The starting design is a 65-residue minibinder against a BLUF domain-containing protein from a Rhodobiaceae bacterium. It lays its second and third helices, along with the loop leading into the second, across a patch of target helices and loops.

Target sequence: MTRQERIVYQSHTTLLPDAEVIGSAIDDIVESARRNNERHGLTGALVFSDGMFMQVLEGPAPAVDMAMARIQEDKRHKDIRILRRETIDSRMFPDKPLAFVSAATIREAVMGSGKGFSMDICRLPPDIFAPLLRSLVVPAAMSASSAIKRSA

Starting binder: MEAIEEILEKLKKIKDKRYRHLPDYFERYIKKSKKNGKKNSKDDEYFDQTARIFLVILKNAKKQR

Predicted complex (target, then binder):
């Protein structure tokens, strides 16, 4: 009934470049966002890399508007840019109130272990960012199959 | 190169509506990269890594549908 939308945005962190400060802030953001998103029918995924956040957020248009208003007032980042906003008929991240994907996970998936990844993850085009993250967090058979096949 | 055209053809065969923009996106990306030529080794890396991203997407799109 309510129009469903997807937003992709990027931003720059305002936090000190300290691993513990960043990690603690990410944990807090993820925990808080998961509770709010679950309550309001929102789903999505978040990445932090190279001082930037990038997020895909999906749900009913009014809930997305409310979430974006809160996101734009959050002092832990700045220079928020909405790269894409679109009406959708299906979620990229069903049953994921918020999936956090590490930069290391993305680099490993794209390049494999021991290889460099020179792209700015949080500057990837939104057209490929969301499908890429979906591939990493919604792999219904891949994780089970990989665990079974990796008996060495 | 044939690996690139193979990716495009596979993207066109995806029936999942979440991915229906990808064939047109990839085709435009390839054409822009070929038309502009290569400016440096970073442009080559960017093109290669973008193609690898599409391979990741293709593997998971096939498994999910």
């Amino acid at each position: 009934m309510t129009r469903q939308e997807r937003i992709v945005y990027q931003s720059h962190t305002t936090l000190l470049p300290d691993a513990e400060v960043i990690g603690s802030a990410i944990d807090d953001i993820v925990e808080s966002a998961r509770r709010n998103n679950e309550r309001h029918g929102l789903t999505g995924a978040l990445v932090f890399s190279d001082g930037m956040f990038m997020q895909v957020l999906e749900g009913p248009a009014p809930a997305v508007d409310m979430a974006m208003a809160r996101i734009q007032e959050d002092k832990r980042h700045k220079d928020i840019r909405i790269l894409r906003r679109e009406t959708i008929d299906s979620r990229m991240f069903p049953d994921k109130p918020l999936a956090f994907v590490s930069a290391a996970t993305i680099r490993e998936a794209v390049m494999g272990s021991g290889k460099g990844f020179s792209m700015d993850i949080c500057r990837l085009p939104p057209d490929i960012f969301a499908p890429l993250l979906r591939s990493l967090v919604v792999p219904a058979a891949m994780s089970a199959s990989s665990a079974i096949k990796r008996s060495a | 190169m044939e690996a690139i055209e193979e990716i495009l053809e596979k993207l066109k065969k995806i029936k999942d509506k979440r991915y229906r923009h990808l064939p047109d996106y990839f085709e435009r990306y390839i054409k822009k990269s070929k038309k502009n030529g290569k400016k440096n080794s970073k442009d080559d890396e960017y093109f290669d890594q973008t193609a690898r991203i599409f391979l990741v997407i293709l593997k998971n799109a096939k498994k999910q549908r």

Nothing here comes from an experiment: the structures and the effects on binding are all computational predictions.

At the center, binder Ile53, Phe54, Val56 and Ile57 on helix 3 cover a hydrophobic surface formed by target Val110, Met119, Leu124, Ile128, Pro131 and Leu132. On one side, binder Gln49 hydrogen bonds to the target loop at Ser118 and Met119. On the other, binder Arg18, Tyr19 and Gln64 gather around target Arg134. Helix 2 sets His21, Leu22 and Tyr25 along the target stretch from Pro125 to Pro131. Each mutant is built on, and compared with, the best design so far, which I call the parent.

The first mutant has leucine in place of both Tyr25 and Gln64, and is predicted to be a large regression from the parent. Tyr25 rests against target Pro125, Asp127 and Ile128, while Gln64, at the end of helix 3, hydrogen bonds to target Arg134 and the Val138 backbone. Leucine offers neither a broad ring nor a polar tip. The mutant cannot be placed reliably on the target, so its own contacts are unknown.

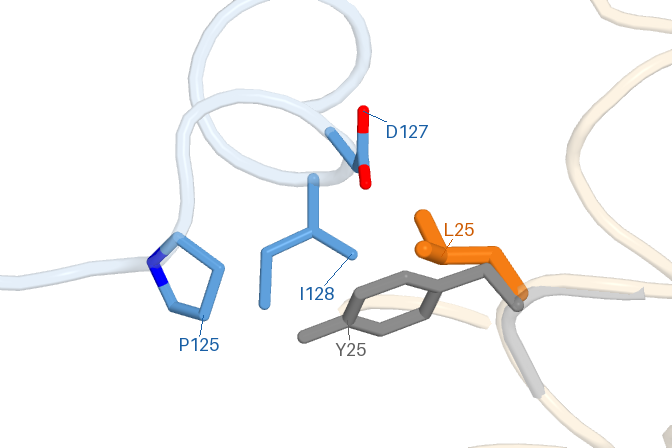
Leucine in place of Tyr25, overlaid on the parent's pose near target Pro125, Asp127 and Ile128, with the old side chain gray, the new one orange and target residues blue. The close-ups each come from a single predicted structure, whose polar contacts are dashed; the text goes by what most predictions agree on, which may be fewer bonds.

With leucine in place of Arg18 and phenylalanine in place of Leu22, predicted affinity drops sharply. From its loop, Arg18 hydrogen bonds to the backbone of target Arg91 and lies against Met92 and Arg134, and binder Leu22 touches target Pro131. No dependable bound structure emerges. Leucine cannot supply that hydrogen bond, and phenylalanine may be too bulky at position 22.

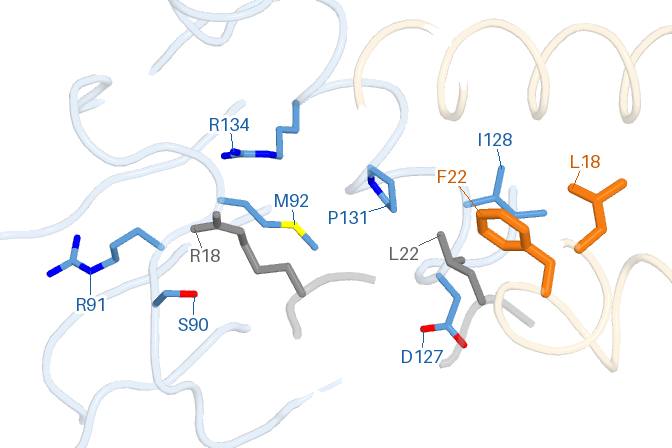
Phenylalanine in place of Leu22 and leucine in place of Arg18, with target Arg91, Met92, Pro131 and Arg134.

The mutant with glycine in place of His21 and aspartate in place of Asn60 behaves as a weaker binder in the prediction. His21 leans on target Asp127 and hydrogen bonds to its backbone, whereas glycine makes no lasting contact. On helix 3, Asp60 touches target Ser135 just as asparagine does. The visible loss is at position 21, where glycine could also loosen the helix, though the new charge may contribute.

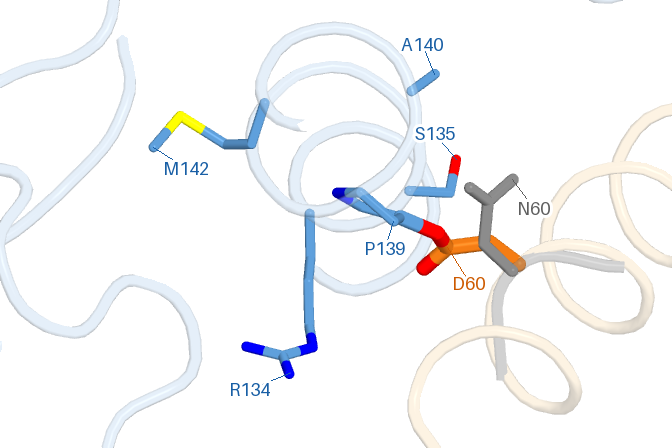
Aspartate in place of Asn60, with target Arg134, Ser135, Pro139 and Ala140.

Glutamate in place of Tyr46, with glutamine in place of Arg65, is a computed improvement on the parent. Tyr46 on helix 3 sits against target Met119, which the glutamate only grazes, and the binder's last residue has no regular target partner in either form. The contacts don't explain the gain. Both substitutions make the binder more negative, which might matter at longer range. This mutant becomes the parent.

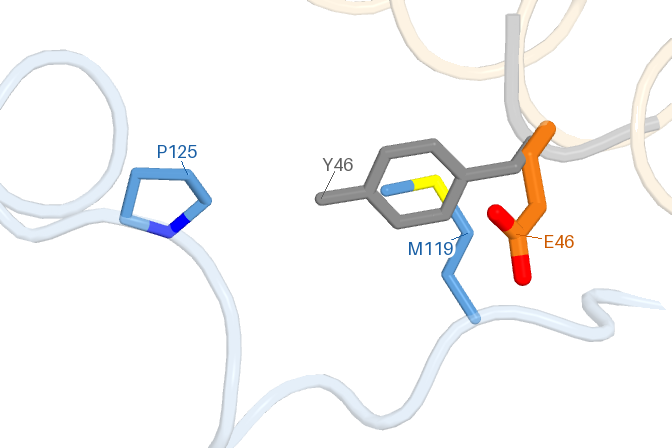
Glutamate in place of Tyr46, with target Met119 and Pro125.

Put phenylalanine in place of Ile53 and aspartate in place of Gln64, and predicted affinity falls a long way. Ile53 nestles among target Val110, Leu124, Ile128 and Leu132, where a rigid ring may not fit. Aspartate could in principle pair with target Arg134, but it has less reach than the glutamine bonded there. Both ideas are inferences, since the mutant's position on the target is uncertain.

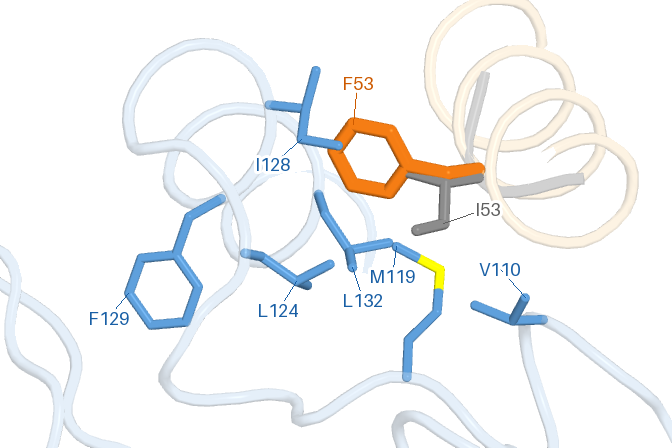
Phenylalanine in place of Ile53, overlaid on the parent's pose among target Val110, Leu124, Ile128 and Leu132.

The mutant carrying isoleucine in place of Asp44 and glutamate in place of Gln49 is modelled as an improved binder. Position 44 on helix 3 stays off the target before and after. Glu49 keeps glutamine's hydrogen bonds to the target Ser118 side chain and the Ser118 and Met119 backbone, still lies against Met111, Phe117 and Met119, and now fits closely against Ser118 too. A carboxylate is a good acceptor for backbone NH groups and a serine hydroxyl, which could explain the gain, although an effect of Ile44 on the helix cannot be excluded. Both substitutions are carried forward.

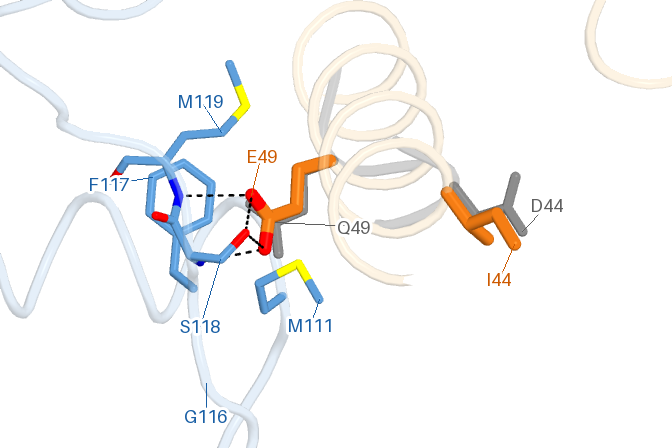
Glutamate in place of Gln49 and isoleucine in place of Asp44, with target Met111, Phe117, Ser118 and Met119.

Leucine in place of Arg18, paired with tyrosine in place of Thr50, is predicted to be a major step back. Leu18 still touches target Met92 and Arg134 but gives up the hydrogen bond to the Arg91 backbone. On helix 3, Tyr50 presses on target Met119, which threonine hardly reaches, and binder Ile53 loses target Ile128. The missing bond, a helix nudged by the larger ring, or both could be responsible.

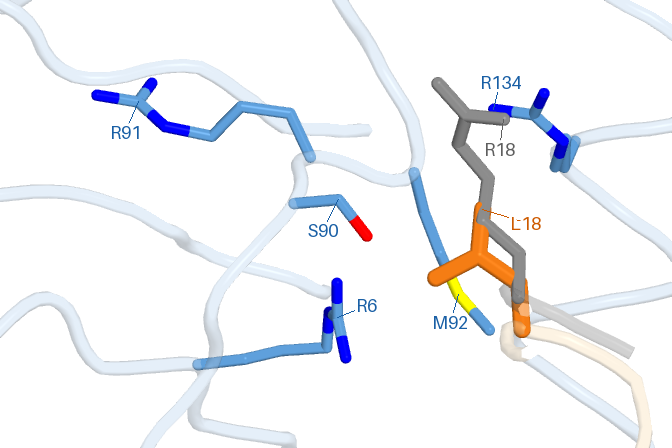
Leucine in place of Arg18, with target Arg91, Met92 and Arg134.

For glycine in place of His21 plus alanine in place of Leu22, expected affinity goes down steeply. The histidine's bond to the target Asp127 backbone disappears, as does the leucine's contact with target Pro131, and both small residues merely brush Asp127. Trimming these neighbors together probably leaves this part of helix 2 with little grip and more flexibility.

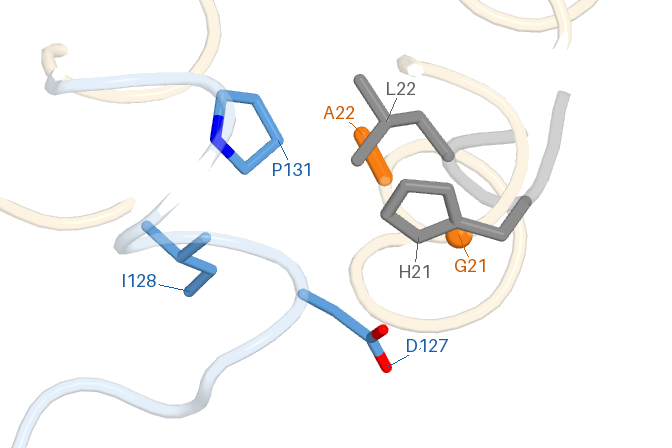
Glycine in place of His21 and alanine in place of Leu22, with target Asp127, Ile128 and Pro131.

With asparagine in place of Arg18 and glutamate in place of Gln64, the design is computed to be a poorer binder. Asn18 keeps the bond to the target Arg91 backbone and the Met92 contact, and adds hydrogen bonds to target Arg6 and Ser90, but no longer reaches Arg134. Glu64 turns a hydrogen bond with target Arg134 into a salt bridge and stays against Ala140. On paper this looks attractive, so the contacts explain it poorly. New polar pairs do not always repay the cost of shedding their water.

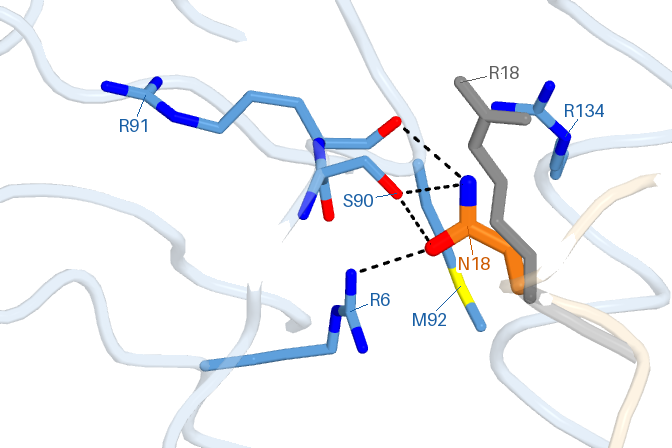
Asparagine in place of Arg18, with target Arg6, Ser90, Arg91, Met92 and Arg134.

Alanine in place of Tyr19 and threonine in place of Asn60 give a severe predicted regression. Tyr19, in the loop, lies across target Pro131 and Arg134 and hydrogen bonds to the latter, while binder Asn60 meets target Ser135. The mutant finds no convincing placement. Alanine removes both ring and hydroxyl, and a beta-branched threonine may sit uneasily in helix 3.

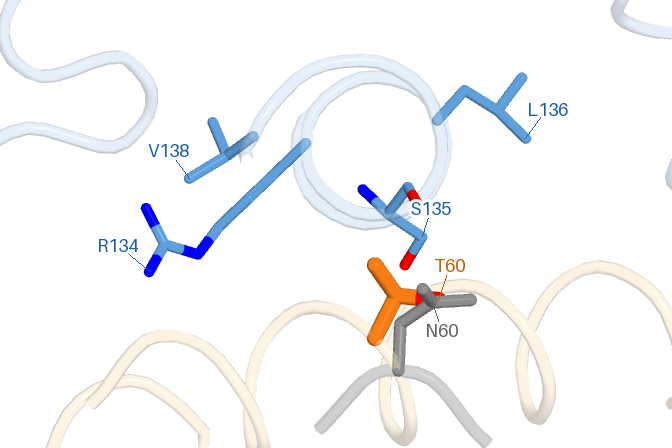
Threonine in place of Asn60, overlaid on the parent's pose near target Arg134, Ser135, Leu136 and Val138.

With leucine in place of Ile53 and methionine in place of Ile57, computed affinity is much lower. Both keep their target partners, with Leu53 adding Phe117 and Met57 adding Ser135. Elsewhere, though, binder Tyr19 trades its bond to target Arg134 for one to the Ser135 backbone, His21 loses its bond to target Asp127, and Glu46 comes away from target Met119. My reading is that reshaping the central side chains shifts how the whole binder sits, even when the chemistry is conserved.

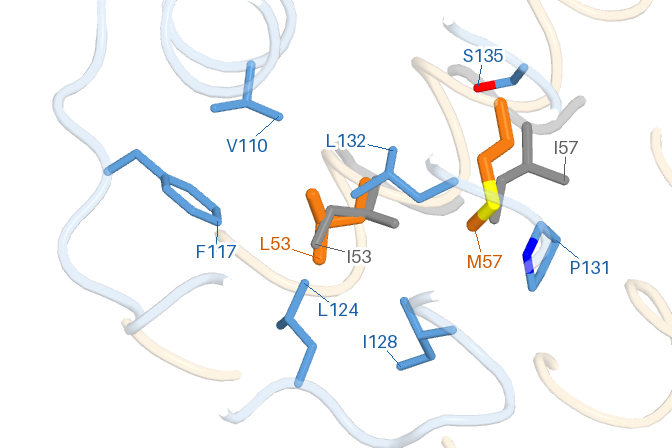
Leucine in place of Ile53 and methionine in place of Ile57, with target Val110, Phe117, Ile128, Pro131, Leu132 and Ser135.

The mutant with tryptophan in place of Tyr25 and leucine in place of Asn60 behaves as a badly compromised binder in the prediction. Its bound arrangement is too uncertain to read. Tryptophan may be too large for tyrosine's spot against target Pro125, Asp127 and Ile128, and leucine puts a nonpolar group where asparagine meets target Ser135.

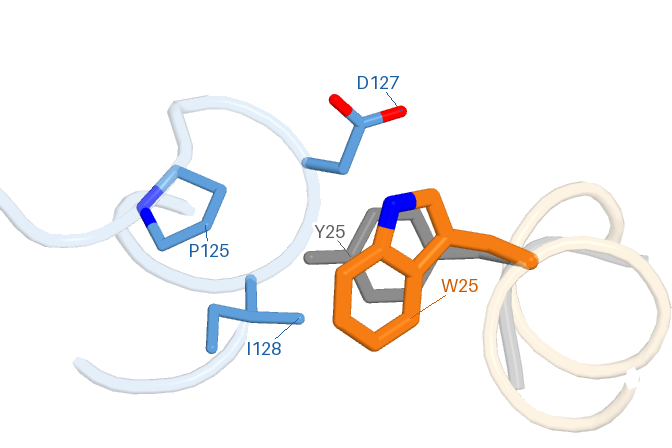
Tryptophan in place of Tyr25, overlaid on the parent's pose beside target Pro125, Asp127 and Ile128.

Phenylalanine in place of Val56, together with leucine in place of Gln64, is a modelled regression from the parent. Valine touches target Val110 and Leu132; the ring keeps Leu132, leaves Val110 and reaches Ala109, Ser135 and Leu136. Leu64 rests on target Val138 and Ala140 but cannot hydrogen bond to Arg134, and binder Ile53 slips off target Ile128. The added hydrophobic contact apparently does not cover the losses.

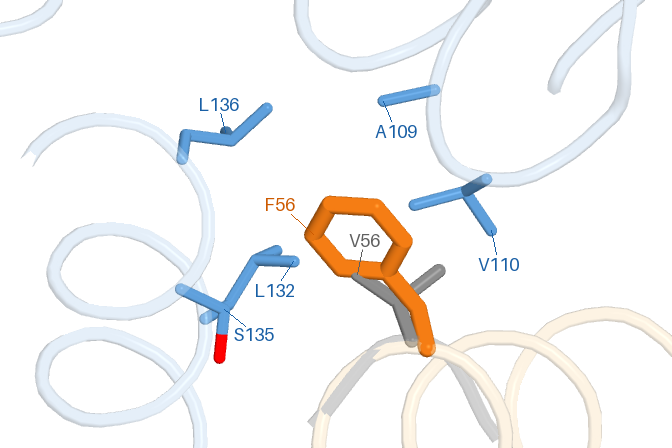
Phenylalanine in place of Val56, with target Ala109, Val110, Leu132, Ser135 and Leu136.

For asparagine in place of Glu49 and isoleucine in place of Val56, predicted affinity goes down. The shorter, neutral Asn49 touches only target Val110, abandoning the hydrogen bonds at Ser118 and Met119. Nearby, binder Glu46 loses target Met119 and binder Arg52 loses target Met111. Ile56 keeps valine's partners and adds target Ala109, so position 49 is the likelier cause, though it is not tested alone.

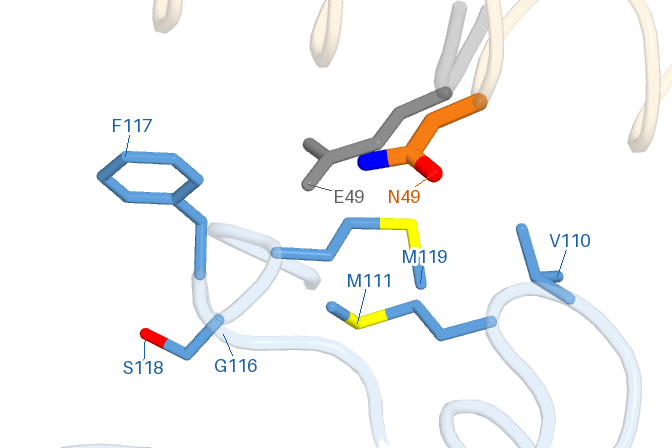
Asparagine in place of Glu49, with target Val110, Met111, Phe117, Ser118 and Met119.

The mutant with alanine in place of Leu22 and isoleucine in place of Phe26 comes out as a better binder in the prediction. Ala22 gives up target Pro131 and only skims Asp127, and position 26 has no stable target contact either way. The gains appear elsewhere on helix 2: Arg20 forms a salt bridge with target Glu86, while His21 hydrogen bonds to that glutamate and lies against target Arg84. In exchange, His21 loses its bond to the target Asp127 backbone, Ile53 loses target Ile128 and Val56 loses target Val110. The smaller side chains may let helix 2 settle toward the target strand carrying Glu86. Both pass into the new parent.

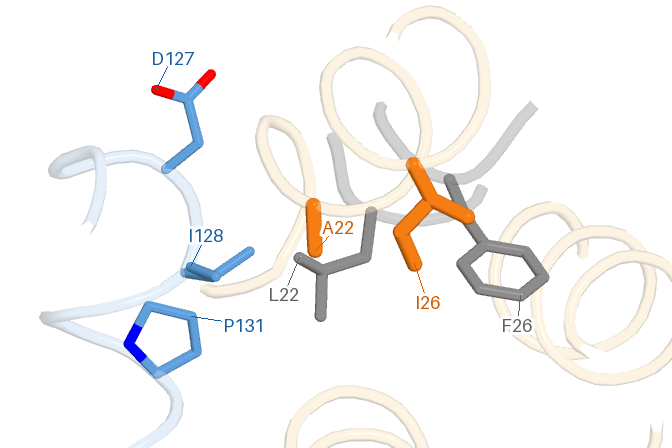
Alanine in place of Leu22 and isoleucine in place of Phe26, with target Asp127, Ile128 and Pro131.

Tyrosine in place of Arg28 and glutamine in place of Val56 amount to a large computed setback. In this parent, Arg28 on helix 2 forms a salt bridge with target Asp127, and Val56 sits on target Leu132. There is no trustworthy complex to inspect, but tyrosine lacks the charge for that bridge, and glutamine would bring a polar amide onto a hydrophobic surface.

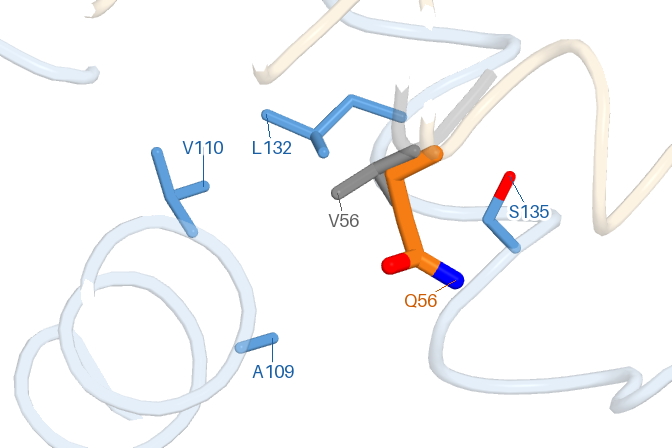
Glutamine in place of Val56, overlaid on the parent's pose near target Ala109, Val110, Leu132 and Ser135.

With aspartate in place of Arg18 and tryptophan in place of Phe54, predicted affinity plunges. Arg18 lies near the like charge of target Arg134, so an acid might seem suitable, but aspartate has neither arginine's reach nor its hydrogen bond donors. Tryptophan may crowd the place where Phe54 meets target Ile128. The binding mode is unresolved, leaving both explanations open.

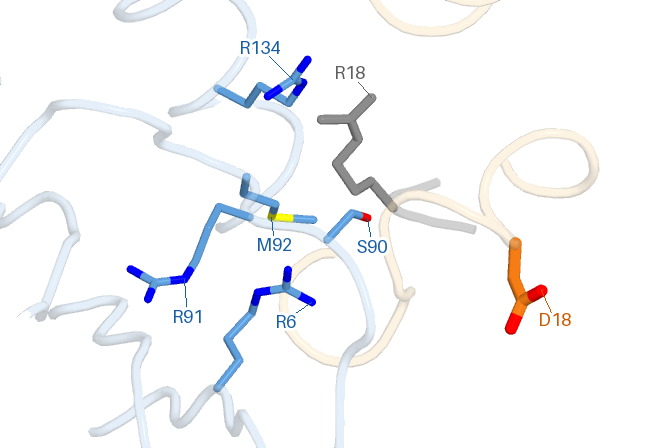
Aspartate in place of Arg18, overlaid on the parent's pose near target Arg6, Arg91, Met92 and Arg134.

The mutant combining leucine in place of Arg18 with glycine in place of His21 is modelled as a far weaker binder. It removes the side chain that bonds to the target Arg91 backbone, along with the histidine that now engages target Arg84, Glu86 and Asp127. It adopts no clear position on the target, plausibly because neighboring polar anchors go together.

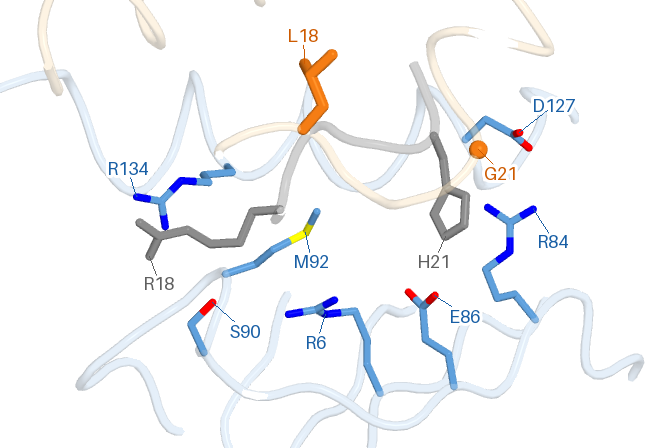
Leucine in place of Arg18 and glycine in place of His21, overlaid on the parent's pose with target Arg84, Glu86, Met92, Asp127 and Arg134.

Glycine in place of His21, with tyrosine in place of Thr50, is a steep predicted regression. Gly21 loses target Arg84 and Glu86 and scarcely meets Asp127, while Tyr50 makes fuller contact with target Met119 than threonine does. Binder Asn60 gains a bond to the target Ser135 backbone, but Arg20 loses its salt bridge to target Glu86, Ile57 leaves target Ile128, and Gln64 loses its bond to target Arg134. Such scattered losses suggest a disturbed fit across both helices.

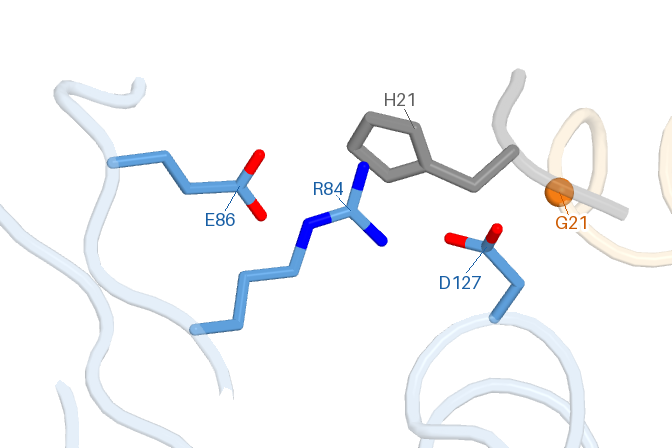
Glycine in place of His21, with target Arg84, Glu86 and Asp127.

The best design overall therefore has alanine in place of Leu22, isoleucine in place of Phe26 and Asp44, glutamate in place of Tyr46 and Gln49, and glutamine in place of Arg65. It is predicted to bind far better than the start, and its interface is modelled with confidence.

Final binder: MEAIEEILEKLKKIKDKRYRHAPDYIERYIKKSKKNGKKNSKDIEEFDETARIFLVILKNAKKQQ

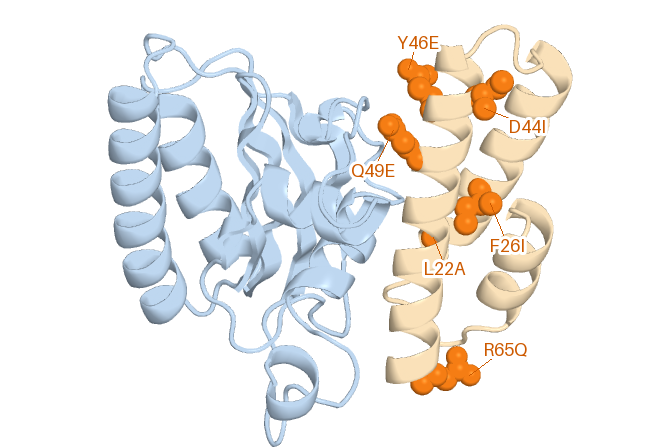
The whole final complex, with the target pale blue, the binder pale orange and the side chains that differ from the start as orange spheres.

For this target, the predictions favor a closely fitted hydrophobic center, with binder Ile53, Phe54, Val56 and Ile57 over the surface around target Ile128 and Leu132, flanked by the rings of Tyr19 and Tyr25. At binder position 49 they favor a hydrogen bond acceptor long enough to reach target Ser118 and Met119, with glutamate in the best design. Around the rim they favor polar side chains with specific partners: Arg18 for the target Arg91 backbone, His21 for target Glu86, and Tyr19 and Gln64 for target Arg134. Binder Lys17, Arg20 and Arg28 add salt bridges to target Asp89, Glu86 and Asp127, respectively. Smaller residues at binder positions 22 and 26 are favored as a pair, with His21 present.

Because the substitutions come in pairs, preferences at single positions remain inferences. With that caveat, the predictions argue against enlarging or reshaping the central hydrophobic residues, putting a ring at position 50, shortening position 49, placing glycine at 21, or trading the hydrogen bonding side chains at 18 and 64 for leucine.